Substitutions in a nanobody against an Enterococcus PemK/MazF toxin

The target is a type II toxin-antitoxin system PemK/MazF family toxin from Enterococcus.

Target sequence: MMMNKNDIFIGYLPFSNQLNTGKIRPVLLIAKENELVHVFKITSQYESKSKHIKKQYYQIQNWEEAGLKKKSWIDIGAAKTIDLNQLKIKKIGQLSINDQEHLALFIKAFYGAK

Starting nanobody, numbered sequentially rather than by an antibody scheme: QVQLVESGGGLVRTGGSLRLSCAASGSTISLDLLKWYRQAPGLQREWIATILPGEMTYYASSVEGRFTGSRENEETVYLYLNNLEPEDTAVYYCEVPDDDGENSYWGQGTQVTVSS

The predicted pose of the binder on its target:
């Protein structure tokens, strides 16, 4: 399967601090090096997050076009690595061009504007 | 238990260079999102760099062009400090968020001292 930056996948992501626990969730591919893919988590659970966490959540404008089933956010404050030798993921879509551009600005504003 | 460990600090002359590193002592935490901070005596802690995969690296204006973040393996993140000035004297810290980003892991710091 061809995997490109800004593709959206779904798969099982283990929680890093708990044995035998995890969640099936969508993720955004940000980089791939051999069999390692680096991702941001995608979530639909925004309203329950603290004010601090909400600041790192980018709201996807064209989520339906991207293959998501409901209003969703990209958490740019939590990056993870998926080893394709250990975990299977399935492509469900790609961010729209508009969201790719806005996400890049959002990331730069969050991390670069100091 | 996860701990971050910074290393590579030391004493250098103005114009010198150092390579800082940050590594995790546990095996379960991702270093994919890592921030560098520094704190000079009597000052507030200052964000200086954020290092993400895919060449998404961001720097404070005070260090841009002189400091470079690098990932050379999955276990260690580096910060190259070049053209150091006395104003760069500080304790340098790395910080990594936990799984949901509500909390962070911090290192104990590594001292950088730049003499004239």
């Amino acid at each position: 399967m061809m995997m490109n930056k800004n593709d959206i996948f779904i798969g099982y992501l283990p929680f890093s601090n708990q044995l035998n626990t995890g969640k099936i969730r969508p993720v955004l591919l940000i980089a791939k090096e051999n069999e390692l893919v680096h991702v941001f988590k995608i979530t639909s659970q925004y309203e329950s997050k603290s004010k601090h966490i909400k600041k790192q959540y980018y709201q996807i404008q064209n989520w339906e076009e991207a293959g998501l089933k409901k209003k969703s956010w990209i958490d740019i404050g939590a990056a993870k690595t998926i080893d394709l030798n250990q975990l299977k993921i399935k492509k469900i879509g790609q961010l729209s061009i508009n969201d790719q551009e806005h996400l890049a600005l959002f990331i730069k504003a969050f991390y670069g504007a100091k | 238990q996860v701990q971050l460990v910074e290393s590579g600090g030391g004493l250098v002359r103005t114009g010198g260079s150092l390579r800082l590193s940050c590594a995790a002592s546990g095996s379960t935490i991702s270093l994919d999102l890592l921030k560098w901070y520094r704190q000079a005596p009597g000052l507030q802690r200052e964000w200086i760099a954020t290092i993400l995969p895919g060449e998404m690296t961001y720097y404070a204006s005070s260090v841009e062009g002189r400091f470079t973040g690098s990932r050379e393996n999955e276990e260690t993140v580096y910060l190259y400090l070049n053209n150091l000035e006395p104003e760069d004297t500080a304790v340098y810290y790395c910080e990594v968020p936990d799984d949901d980003g509500e909390n962070s892991y911090w290192g104990q710091g590594t001292q950088v001292t730049v003499s004239s």

All structures and effects on binding described here are computed predictions, not measurements.

1. Q: What does L to I at position 33, in the binder's CDR1, do? A: It is predicted to be strongly beneficial, and this design becomes the reference, the basis for further substitutions. L33 rests against target G77, while I33 also reaches A79 and Y111. Branching nearer the backbone may fit this patch better. Contacts shift elsewhere too: binder T50 gains a hydrogen bond to the backbone of target Y111 and binder E74 gains one to target H38, while binder D99 loses one to target K41.

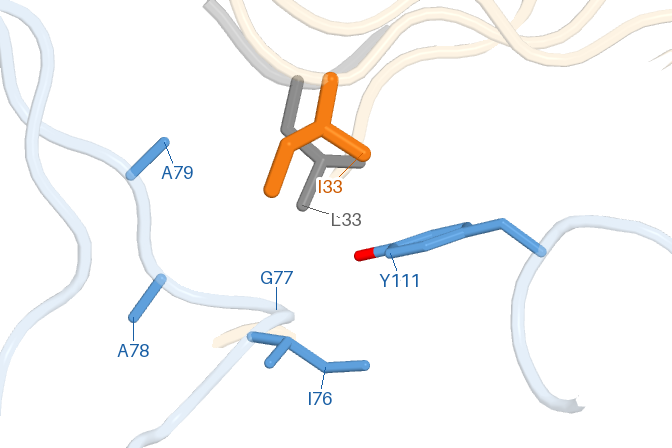
L to I at position 33 near target G77, A79 and Y111, with the old side chain gray, the new one orange and target residues blue. Dashes in these pictures mark polar contacts in a single prediction; the text follows the consensus of the predictions, so the two can differ.

2. Q: How does Y to V at position 58, in CDR2, fare? A: It scores far below the reference. Binder Y58 lies against target I107, K108, Y111 and G112, all on one helix, whereas V58 only grazes the last two. Valine is probably too short to cover the same surface.

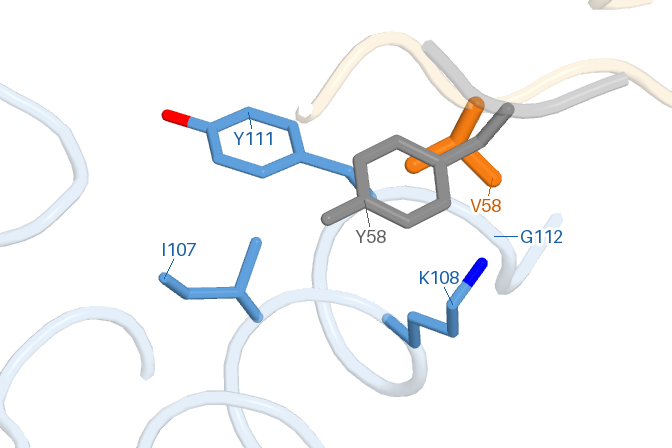
Y to V at position 58, beside target I107, K108, Y111 and G112.

3. Q: What about E to T at position 102, in CDR3? A: This is expected to help, and it is carried forward. Binder E102 leans on target I53, while T102 has no lasting contact with the target. The substitution removes a negative charge, but the contacts do not explain the gain.

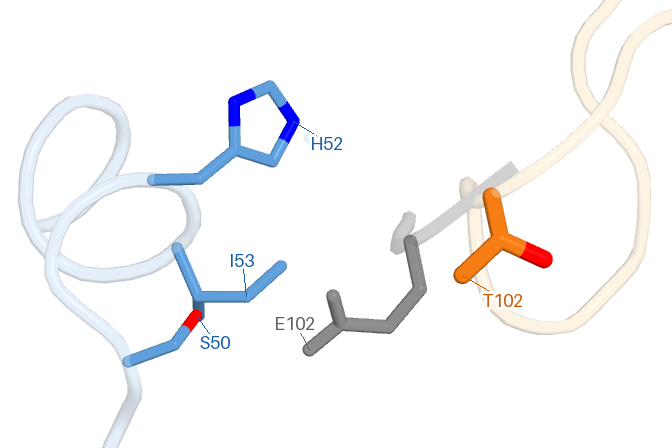
E to T at position 102, with target S50, H52 and I53.

4. Q: Does I to S at position 29, in CDR1, matter? A: It is predicted to be neutral, so the reference keeps I29. Neither side chain holds a contact with the target, which may be why a small polar residue can stand in for a hydrophobic one.

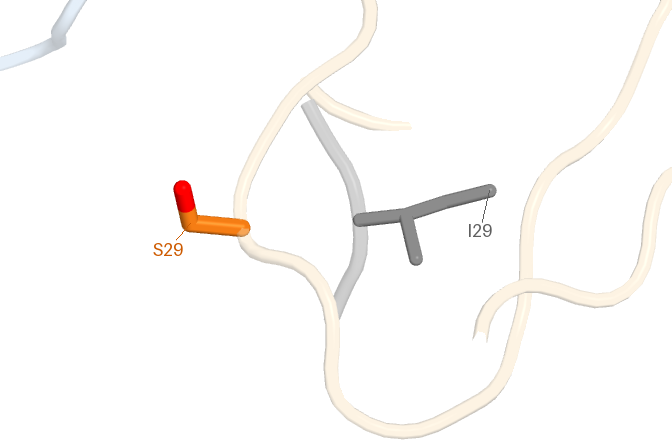
I to S at position 29, with the old binder laid onto the new pose.

5. Q: What happens with I to Q at position 33, P to F at 53 and T to E at 102? A: The combination is expected to hurt badly. In the reference, I33 sits against target G77, A79 and Y111, and P53 against target I30 and H38. The variant cannot be placed reliably, so its contacts are unknown. It changes both snug contacts and undoes the substitution from design 3, leaving no way to assign blame.

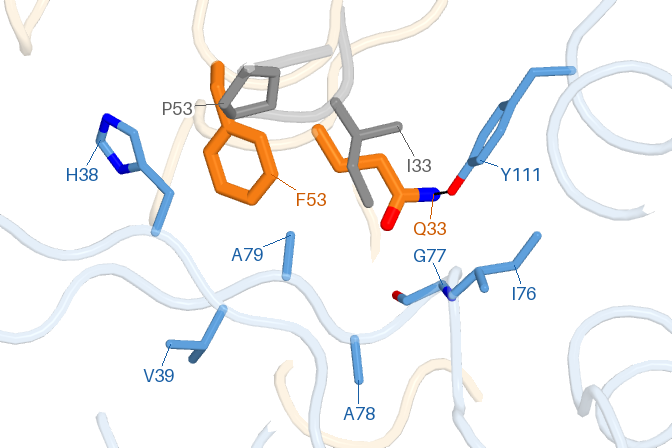
I to Q at position 33 and P to F at 53, with target H38, G77, A79 and Y111.

6. Q: And D to E at position 32, T to V at 50 and P to V at 53? A: Together they score far below the reference. Binder E32 keeps hydrogen bonding to target T81 but lacks the bond D32 makes to target H38. Binder V50 still touches target Y111, yet has no hydroxyl to bond with its backbone, and V53 retains proline's contacts with target I30 and H38. The missing bonds or the loss of proline's rigidity could each contribute.

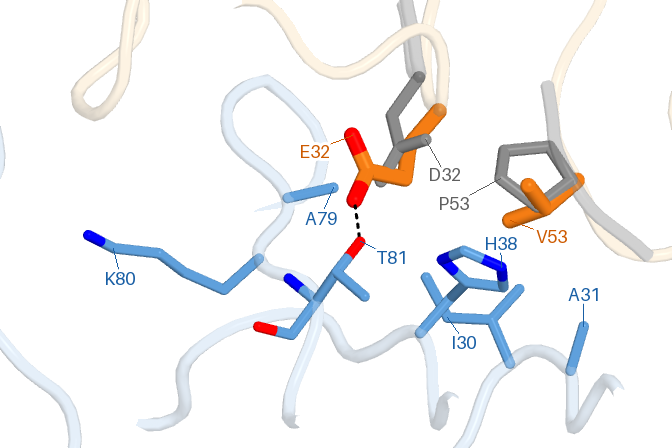
D to E at position 32 and P to V at 53, with target I30, H38, A79 and T81.

7. Q: What is the effect of Y to W at position 58? A: It is predicted to be deleterious. Tryptophan covers target I107, K108, Y111 and G112 just as tyrosine does, and binder L52 gains a contact with target F40, so the contacts do not account for the drop. The penalty is smaller than with valine, suggesting that this helix prefers a ring, ideally one of tyrosine's size.

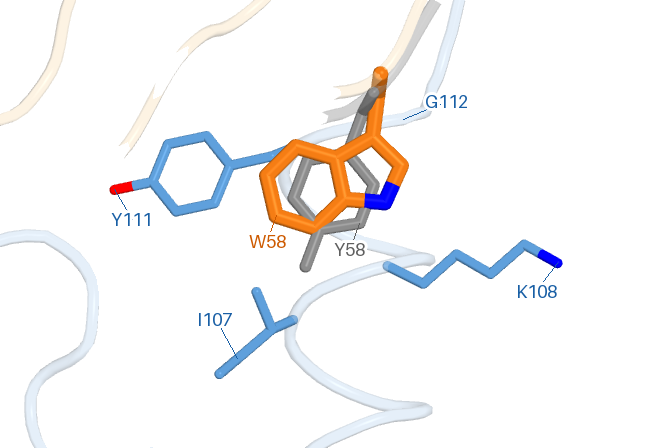
Y to W at position 58, beside target I107, K108, Y111 and G112.

8. Q: How do D to L at position 32, T to I at 50 and G to E at 54 fare? A: The design falls far below the reference, and its pose is uncertain. Leucine and isoleucine cannot make the side-chain hydrogen bonds that link binder D32 to target H38 and T81, and binder T50 to target Y111. Glutamate also adds bulk and charge where binder G54 skims target K5, I30 and A31. Any of these might be responsible.

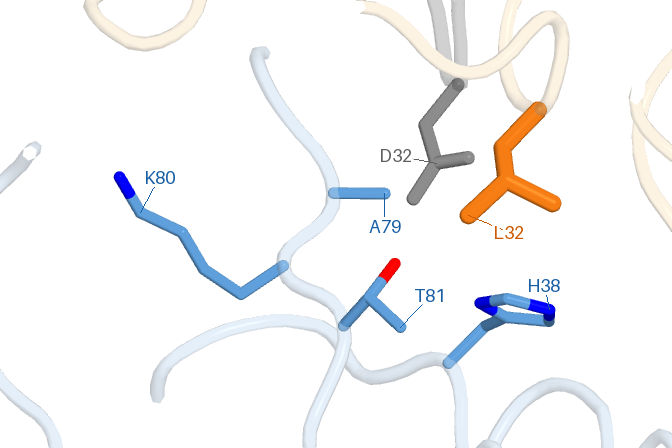
D to L at position 32, with target H38, A79, K80 and T81.

9. Q: What does Y to D at position 59, in CDR2, do? A: It is expected to hurt. Binder Y59 only brushes target A113, and D59 makes no persistent contact. Binder M56 also loses its contact with target I30, so the cost may be indirect, through the way CDR2 sits.

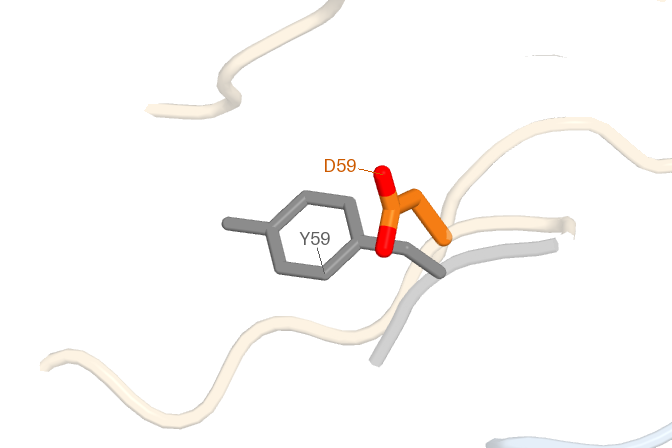
Y to D at position 59 of the binder.

10. Q: What about P to S at position 53? A: The prediction is strongly deleterious. Serine stays against target H38 but loses I30, and new links from binder D99 to target K41 and K80 do not compensate. Proline probably supplies both a compact nonpolar surface and a constraint on the loop's shape.

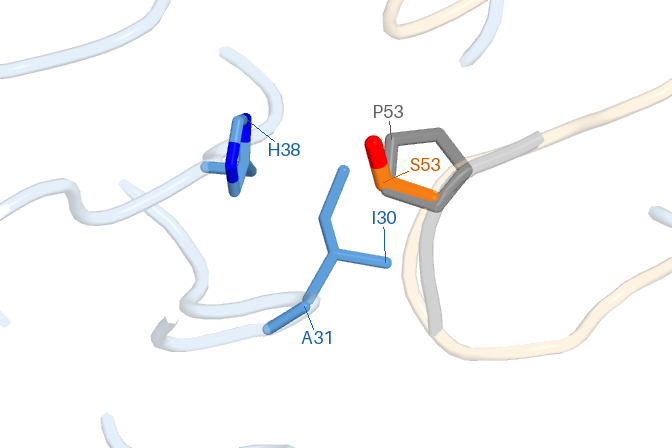
P to S at position 53, near target I30, A31 and H38.

11. Q: What follows from I to F at position 33, P to D at 53 and Y to F at 59? A: This design scores far below the reference. It has no dependable pose from which to read contacts. A ring may crowd the site of binder I33 by target A79 and Y111, and aspartate would bring a charge beside the target's hydrophobic I30. Binder Y59 has little direct contact to lose, but the three effects cannot be separated.

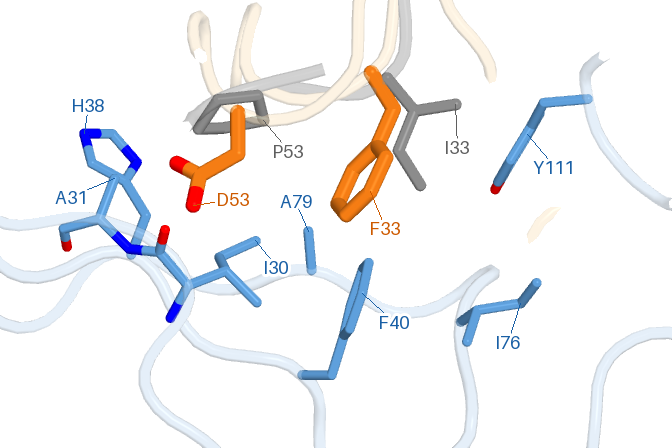
I to F at position 33 and P to D at 53, laid onto the earlier pose, with target I30, H38, A79 and Y111.

12. Q: How does L to T at position 52, in CDR2, turn out? A: It is expected to hurt greatly. Binder L52 presses against target Y111, and with threonine the complex is no longer modelled with confidence. A shorter, more polar side chain plausibly leaves a gap in the hydrophobic cluster around that ring.

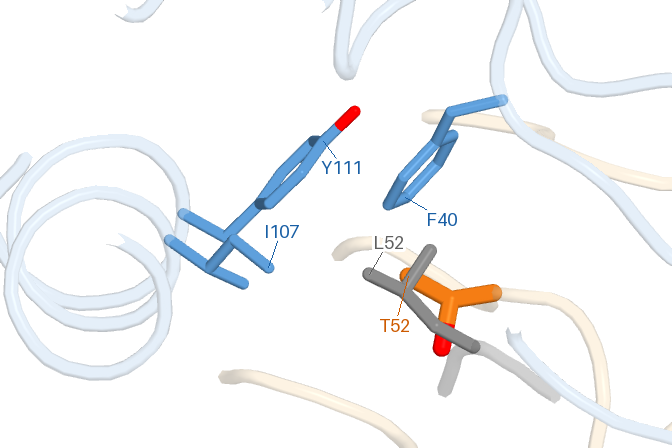
L to T at position 52, with target F40, I107 and Y111.

13. Q: What about P to V at position 53, G to H at 54 and Y to W at 59? A: The set is predicted to be strongly deleterious, and the binder's placement is unclear. Binder P53 and G54 normally lie by target I30. Since proline restricts the backbone and glycine permits unusual angles, replacing both may reshape the turn, though W59 could also contribute.

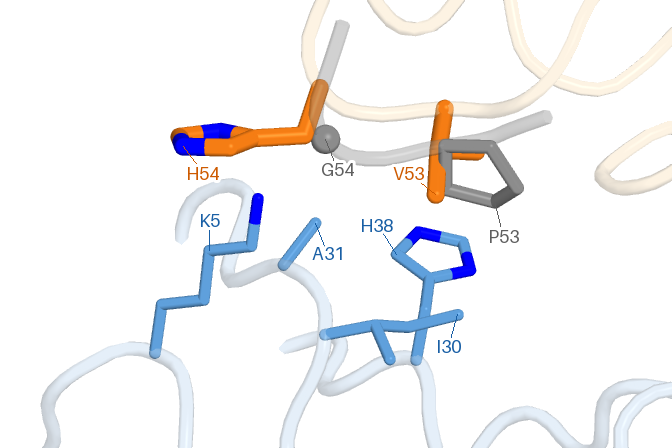
P to V at position 53 and G to H at 54, with target K5, I30, A31 and H38.

14. Q: What happens with D to A at position 32, M to N at 56 and T to R at 57? A: The design scores above the reference and replaces it. Binder A32 gives up the hydrogen bonds to target H38 and T81. N56 only grazes target I107, where methionine lay against both I30 and I107, and binder position 57 has no stable contact before or after. Meanwhile, binder D99 gains a salt bridge with target K80, D100 gains a backbone hydrogen bond to target Q56, and I33 shifts from target G77 to A78. These gains may outweigh the losses, but no single substitution can be credited.

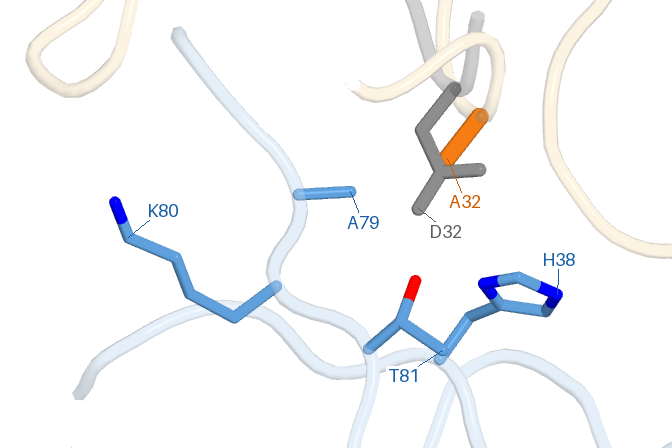
D to A at position 32, with target H38, A79, K80 and T81.

15. Q: What is the effect of P to L at position 53? A: It scores far below the new reference. Leucine keeps target H38 but trades I30 for A31. Binder E74 loses target L36 and its hydrogen bond to H38, and binder W47 loses target G112. Since serine also scores poorly here, proline's shape seems to matter more than hydrophobicity alone.

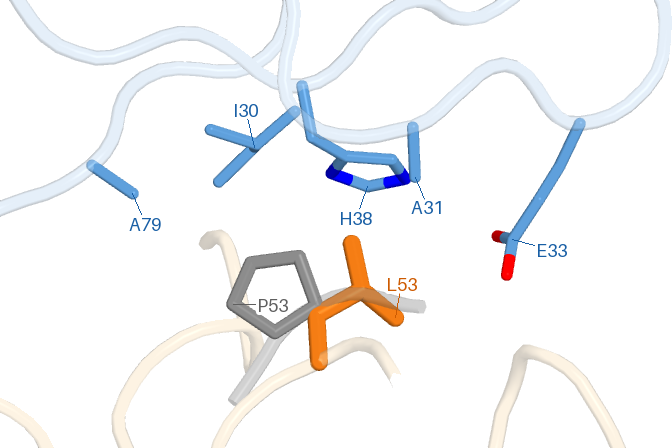
P to L at position 53, near target I30, A31, E33 and H38.

16. Q: How do I to L at position 33, D to F at 100 and G to K at 101 fare? A: Together they are predicted to be deleterious. Binder L33 keeps target A78, A79 and Y111, and K101 settles against target I53 and Q56, where glycine made only light contacts. However, F100 loses the backbone hydrogen bond to target Q56, and binder T50 loses its bond to target Y111. That second bond appeared with I33 in design 1, hinting that isoleucine supports it, although this design does not isolate the cause.

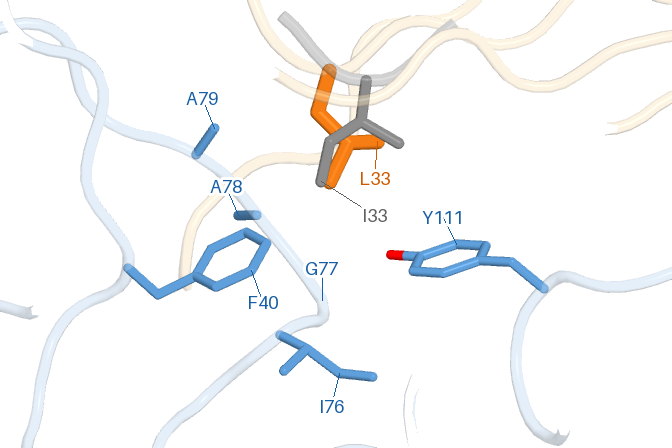
I to L at position 33, with target G77, A78, A79 and Y111.

17. Q: What does I to Y at position 33 do? A: It is expected to hurt severely. Binder I33 nestles against target A78, A79 and Y111, whereas the tyrosine variant has no trustworthy pose. The ring is probably too large for a site that accommodates leucine and favors isoleucine.

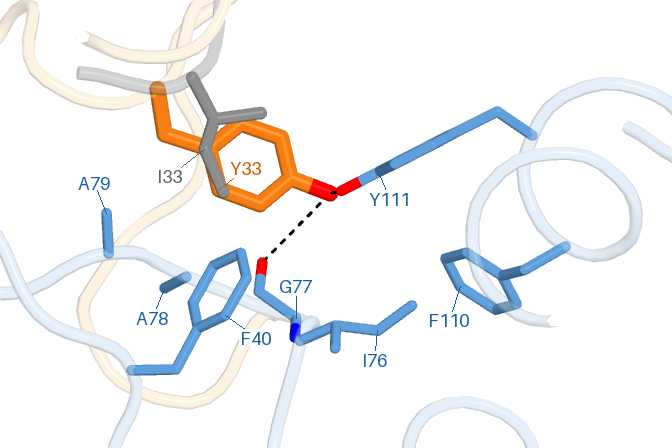
I to Y at position 33, with target F40, A78, A79, F110 and Y111.

The best overall is design 14, which scores far above the start and has a confidently predicted interface. It carries D to A at position 32, L to I at 33, M to N at 56, T to R at 57 and E to T at 102.

Final sequence: QVQLVESGGGLVRTGGSLRLSCAASGSTISLAILKWYRQAPGLQREWIATILPGENRYYASSVEGRFTGSRENEETVYLYLNNLEPEDTAVYYCEVPDDDGTNSYWGQGTQVTVSS

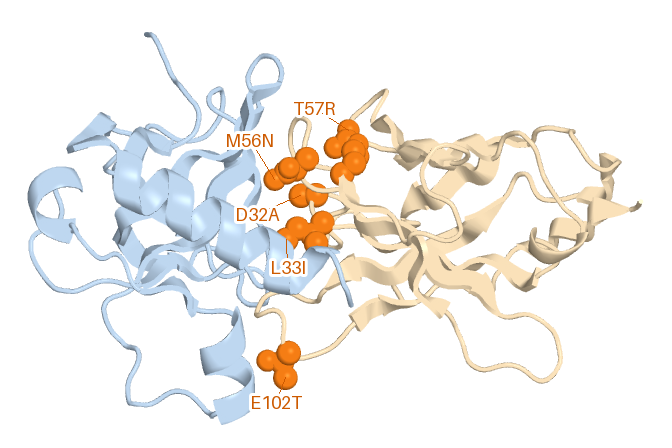
The final complex, with the target pale blue, the binder pale orange and side chains that differ from the start as orange spheres.

What does this target want from a binder? The predictions favor one that surrounds target Y111, here with binder I33, K35, T50, L52 and Y58, while W47 covers target G112 and K114 nearby. They prefer a compact, branched isoleucine at 33, a hydrophobic leucine at 52 and tyrosine's ring at 58. Threonine at 50 adds a hydrogen bond to the target backbone, although it is never changed alone.

At a second patch, the predictions favor a rigid proline at binder position 53 against target I30 and H38, with binder E74 hydrogen bonding to the same histidine. CDR3 supplies polar links, from D99 to target S16 and K80 and from the backbone of D100 to target Q56. The hydrogen bonds of binder D32 appear dispensable, at least alongside N56 and R57, and threonine is preferred to glutamate at 102.

The modelled results argue against an aromatic ring at binder position 33, a short polar residue at 52, replacing P53, shrinking or enlarging Y58, and aspartate at 59.